Client: My target is a DUF7079 domain-containing protein from Flavobacteriales, possibly just one domain of it: MKEEINIKERKPIWIVLSEFYLDTELQEHDFRYIAKIIINSPYSLEKVKEINVFEVFPVLQSNLLSVAGEWAGFNEEWLITEILSSLQNRNKLQELNIKAQFKIHKWMQKDYWEKIEQIYDQIKSGYH

My starting design is an 88-residue minibinder: MFNLDKELQKANSVEEIEEVAKEYLEERAEGEASDYVRSLSPEKKEEAKASAYSYKEELENGEGDEEEKERQILIVLVEKIIIVLEEQ

Where do they meet?

Consultant: On a mostly helical face of the target. Binder helix 4 lies along target L96, A100 and I104, while helix 3 reaches I104 and W107. Binder Y24 meets target L93, binder Y36 sits by target Q61 and H105, and binder E66 and E70 form salt bridges with target K99 and K92. All structures and outcomes here are computed by prediction, with no experiment to confirm them.

Client: What does Y55→L do in binder helix 3?

Consultant: It leaves predicted binding about the same. The tyrosine rests against target A100 and K103, whereas leucine reaches only K103. The ring seems dispensable, though contacts also shift elsewhere. The starting design remains the running best.

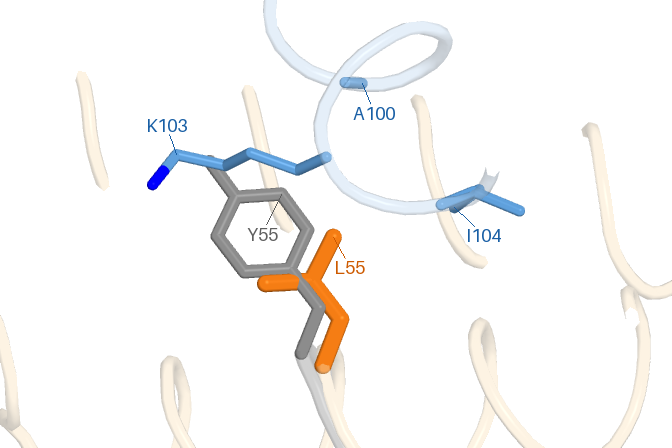
Binder Y55→L near target A100, K103 and I104, with the old side chain gray, the new one orange and target residues blue. Throughout, dashed lines are the polar contacts of just the one model drawn; the text follows the consensus of the predictions, so the two can differ.

Client: And A33→I, in helix 2?

Consultant: That is predicted to boost binding. Alanine grazes target Q101, and isoleucine brushes both N97 and Q101. Nearby, binder Y36 trades its hydrogen bond with target Q61 for one with H105 and settles against Q101. Since the isoleucine's own contacts are light, its bulk may help by adjusting how the helix sits. This variant becomes the running best.

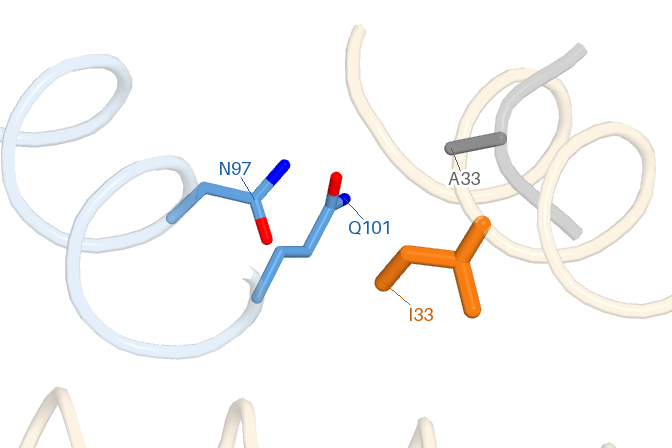
A33→I near target N97 and Q101, with the old binder laid onto the new pose.

Client: What about adding L8→M in helix 1?

Consultant: Computed binding goes up. Leucine only skims target L93, while the longer, more flexible methionine lies against K92 and L96. Binder E32 also gains hydrogen bonds to target Q94 and N97, and binder Y36 reaches target F57, so the benefit may be partly indirect. M8 joins I33 in the running best.

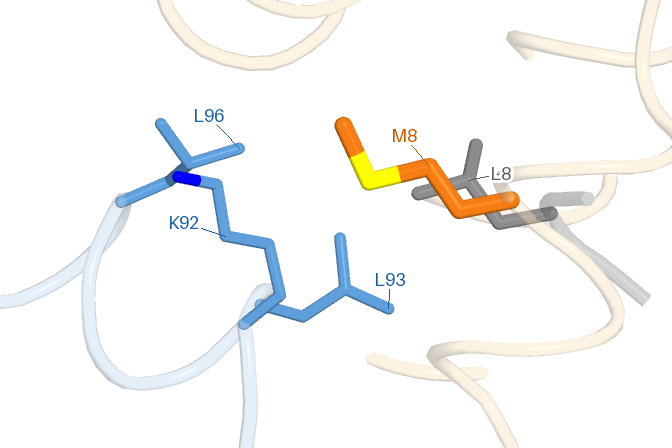
L8→M beside target K92, L93 and L96.

Client: How does Y36→W fare in helix 2?

Consultant: The variant is predicted to bind more weakly. Tyrosine fits among target F57, Q61, Q101 and H105, hydrogen-bonding to the histidine. Tryptophan keeps Q61 and Q101 and adds I104, but gives up F57 and H105, and binder E32 loses its bond to target Q94. The broader ring probably fits this partly polar spot less well, so Y36 stays.

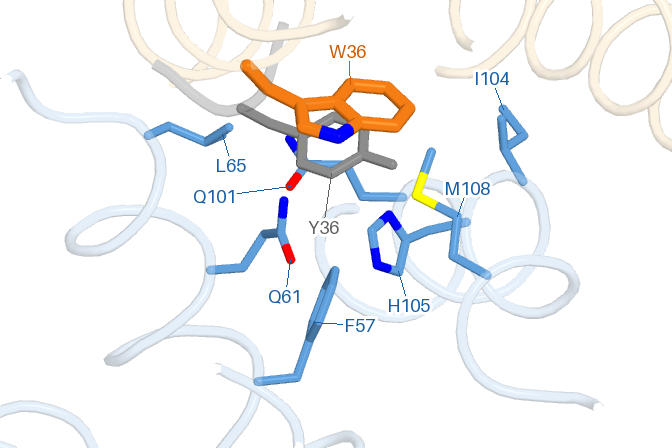
Y36→W among target F57, Q61, L65, Q101, I104, H105 and M108.

Client: Suppose helix 3 takes A48→L.

Consultant: That is expected to reduce affinity sharply. Alanine has only a glancing contact with target I104, and leucine presses against I104, H105 and W107. Yet binder E32 loses its hydrogen bonds, and binder M8 leaves target L96. I infer that the extra bulk wedges the partners out of alignment, so more local contact need not be a gain. The edit is dropped.

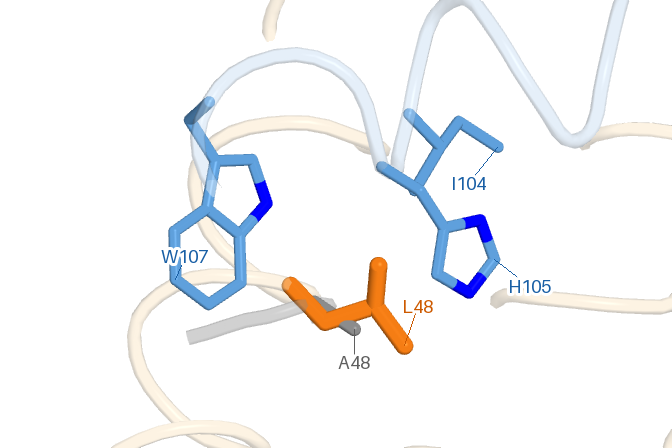
A48→L against target I104, H105 and W107.

Client: What happens with L74→W in helix 4?

Consultant: Computed binding goes down steeply. Leucine nestles against target L96 and A100 in the middle of the interface. With tryptophan, the prediction cannot place the binder reliably, so its contacts are unknown. The double ring may simply be too large for the space, and L74 stays.

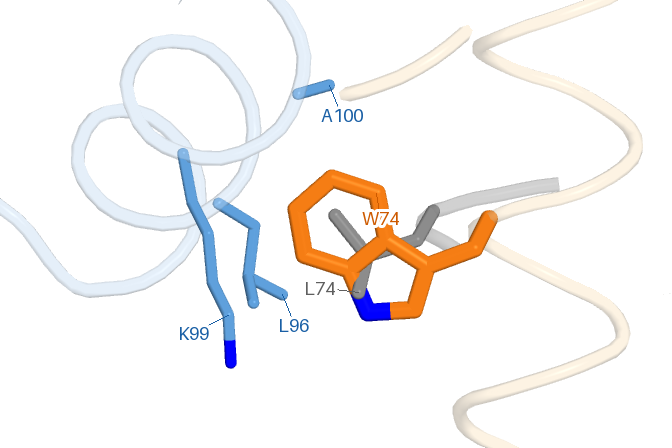
L74→W near target L96, K99 and A100, with the variant laid onto the earlier design's pose.

Client: And E32→G, in helix 2?

Consultant: It scores far below the running best. The glutamate hydrogen-bonds to target Q94 and N97, whose amides are natural partners for a carboxylate. Glycine makes no lasting contact, and binder M8 slips off target K92 and L96. Glycine also tends to loosen helices, so both lost bonds and added flexibility could contribute. E32 is retained.

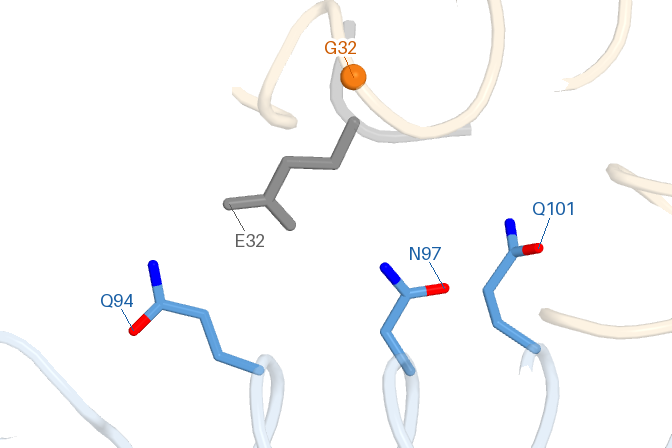
E32→G near target Q94, N97 and Q101.

Client: What does the charge reversal K44→E do in helix 3?

Consultant: It is expected to enhance affinity. Either side chain lies against target M108. Binder S39 gains contact with target Q61, while binder D5 and M8 lose contacts around target K92. These shifts don't clearly explain the result. A negative charge may suit a face bearing K92, K99 and K103, but E44 forms no salt bridge with the target. The running best now carries M8, I33 and E44.

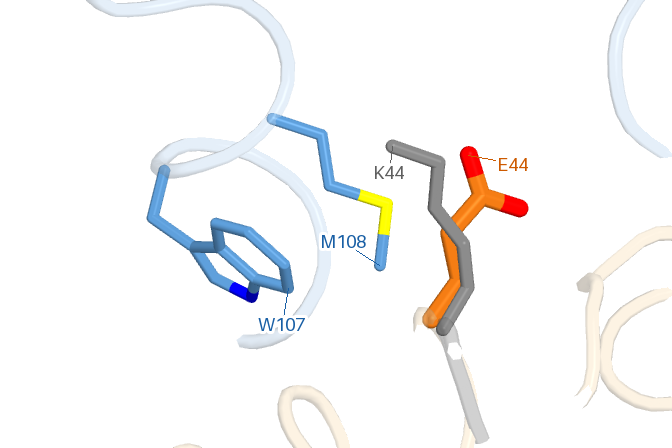
K44→E beside target W107 and M108.

Client: How does Y36→W behave with E44 present?

Consultant: Here it is predicted to diminish binding greatly. Tryptophan keeps a hydrogen bond to target H105 and adds I104, but leaves F57 and Q61. Binder S39 also lets go of target Q61, and binder E32 of target N97. Evidently the histidine bond alone is not enough. Both tryptophan variants lose F57 and disturb E32, which suggests that ring shape matters. Tyrosine stays.

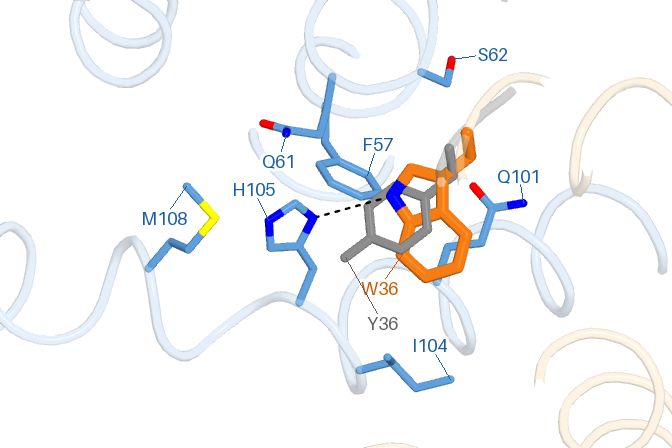
Y36→W among target F57, Q61, S62, Q101, I104, H105 and M108.

Client: What about L40→F, in the loop after helix 2?

Consultant: This variant is predicted to bind much more weakly. Leucine and phenylalanine both touch target M108, so the ring finds no new partner, and binder Y36 loses its hydrogen bond to target H105. The stiffer, bulkier side chain may crowd the tyrosine's surroundings. The running best keeps L40.

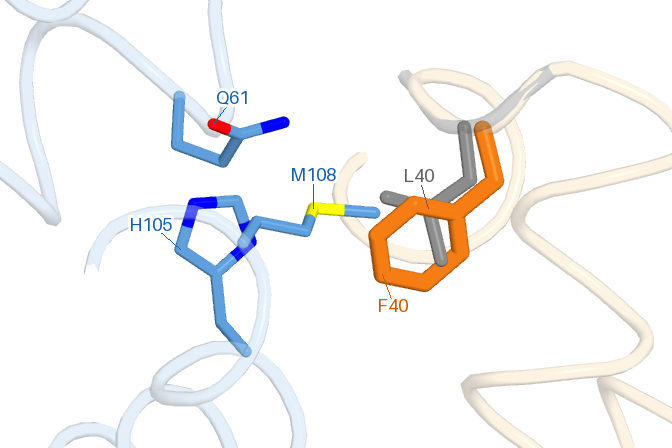
L40→F near target Q61, H105 and M108.

Client: And E66→D, in the loop before helix 4?

Consultant: Computed binding holds steady. The shorter aspartate no longer lies along target K99 but preserves the salt bridge with it. Either acid appears to serve, and E66 remains.

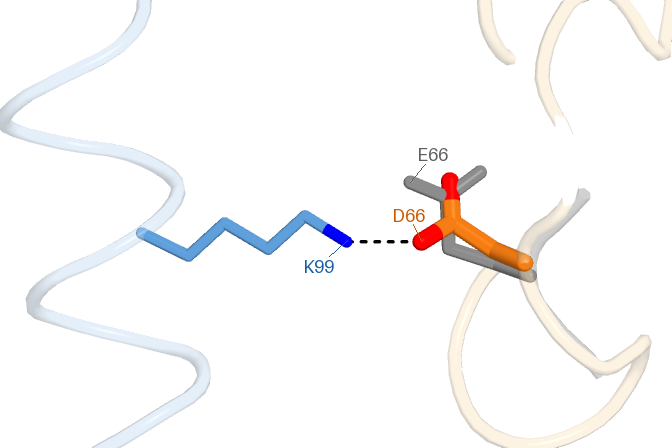
E66→D beside target K99.

Client: What comes of V14→W in helix 2?

Consultant: It scores about level with the running best. Valine has no consistent contact with the target, while tryptophan reaches K92. Leaning on a flexible lysine at the rim probably adds little, and the edit is not carried forward.

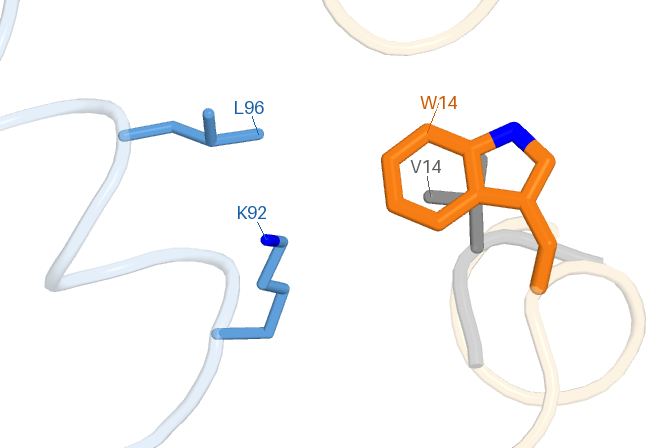
V14→W near target K92 and L96.

Client: How about I81→V in helix 4?

Consultant: Expected affinity is essentially unchanged. Isoleucine spans target A100, Q101 and I104, and valine, one carbon smaller, keeps only I104. That hydrophobic contact may be the useful part. I81 stays.

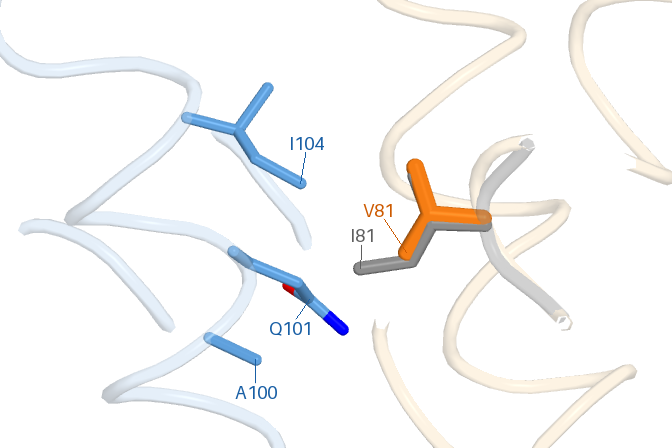
I81→V beside target A100, Q101 and I104.

Client: What does A21→R do in helix 2?

Consultant: It makes little difference to predicted binding. Alanine sits against target L93, whereas arginine finds no stable partner on the target. Binder Y24 loses its hold on target L93 and N97, and E32 its bond to N97. However, binder R28 gains hydrogen bonds to target Q94 and the N89 backbone, and binder A29 meets L93. The gains may offset the losses, and A21 is kept.

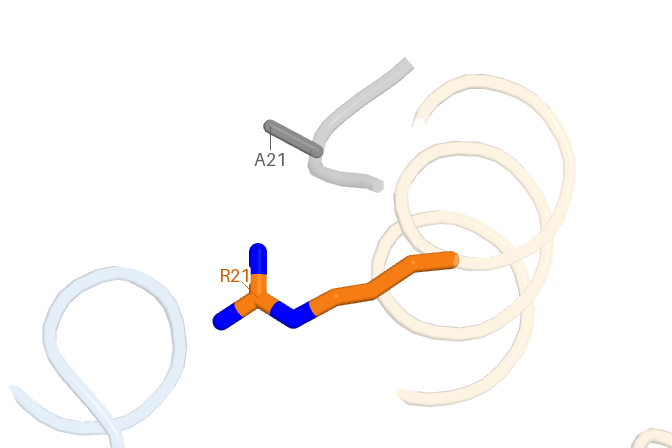
A21→R, with the old binder laid onto the new pose and no target residue close enough to draw.

Client: And V14→I?

Consultant: Again computed binding hardly moves. Neither side chain makes steady contact with the target. Together with the tryptophan variant, this suggests a tolerant position outside the main interface. V14 remains.

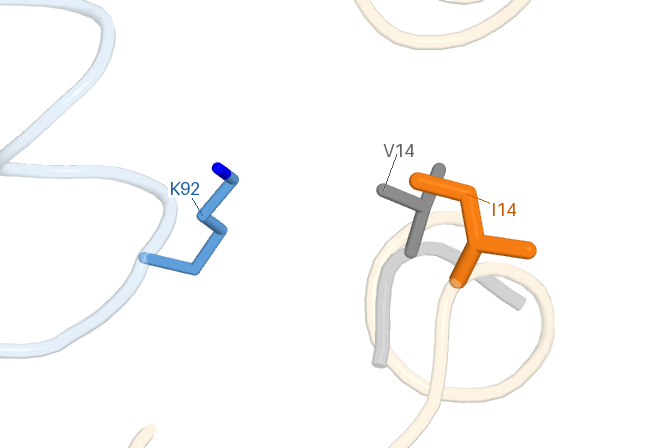
V14→I near target K92.

Client: What about A21→S?

Consultant: The variant is predicted to bind about as tightly as the running best. The more polar serine only brushes target L93, and binder S51 loses a hydrogen bond to the target's I104 backbone. Neither contact seems decisive, and the edit is set aside.

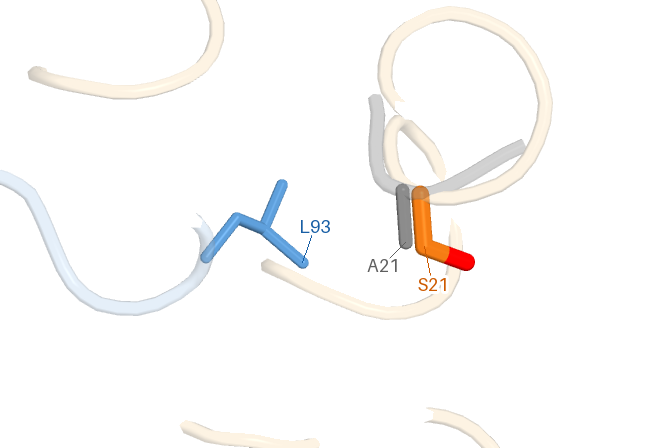
A21→S beside target L93.

Client: How does L74→F fare?

Consultant: It scores on a par with the running best. Phenylalanine keeps the leucine's contacts with target L96 and A100 and adds K99, while binder E66 moves its salt bridge from target K99 to K103. The space apparently admits a single ring, though not tryptophan. With no clear gain, L74 stays.

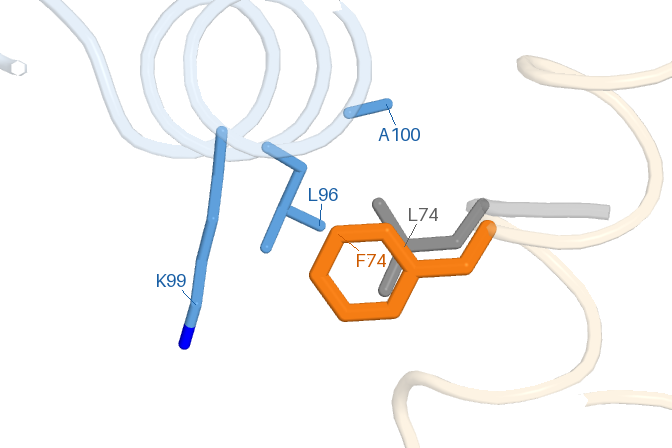
L74→F against target L96, K99 and A100.

Client: And E47→D, in helix 3?

Consultant: Predicted binding is much the same. Glutamate lies against target W107, while the shorter aspartate loses it and just grazes M108. That edge contact probably contributes little, and E47 is retained.

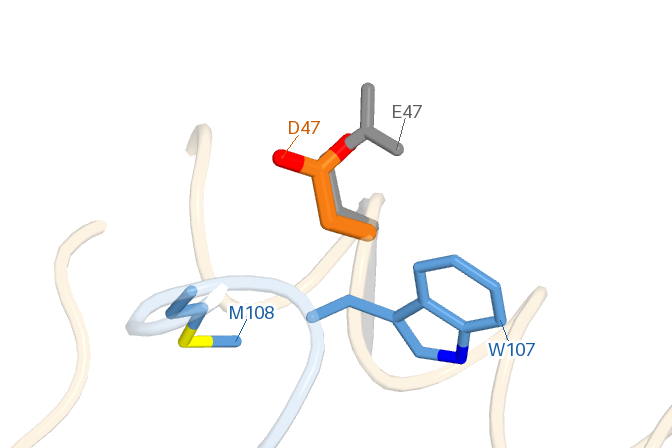
E47→D near target W107 and M108.

Client: Which design comes out best overall?

Consultant: The one combining A33→I, L8→M and K44→E. It has a confidently modelled interface and is predicted to bind far more tightly than the start. In this model, binder M8 lies against target N91, L93 and Q94, and binder I33 against target N97.

Its sequence is: MFNLDKEMQKANSVEEIEEVAKEYLEERAEGEISDYVRSLSPEEKEEAKASAYSYKEELENGEGDEEEKERQILIVLVEKIIIVLEEQ

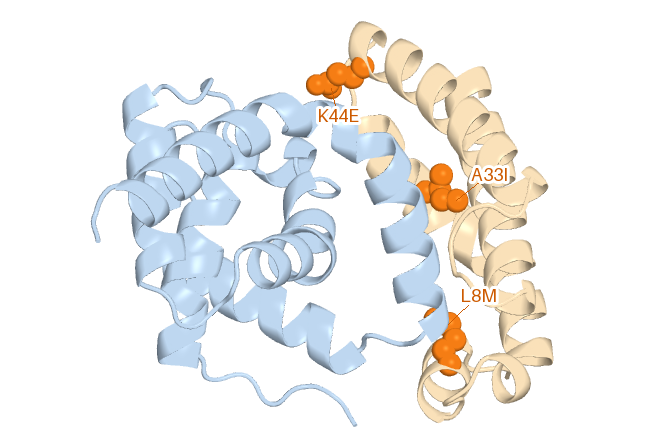
The whole final complex, with the target pale blue, the binder pale orange and side chains that differ from the start as orange spheres.

Client: So what does this target want from a binder?

Consultant: The predictions favor a hydrophobic strip with well-placed polar partners beside it. Binder I73, L74, L77 and I81 cover the target from L93 to I104. Position 74 takes leucine or phenylalanine, and 81 takes isoleucine or valine. Alongside, the predictions favor glutamate at binder 32 for target Q94 and N97, and tyrosine at 36 among target F57, Q61, Q101 and H105. They also prefer methionine at binder 8, isoleucine at 33, leucine at 40, a small alanine at 48 and glutamate at 44. Acids at binder 66 and 70 pair with target lysines, while positions 14, 21, 47 and 55 tolerate the edits tried but gain nothing.

The predictions argue against glycine at binder 32 and against extra bulk where the fit already looks close: tryptophan at 36 or 74, phenylalanine at 40 and leucine at 48.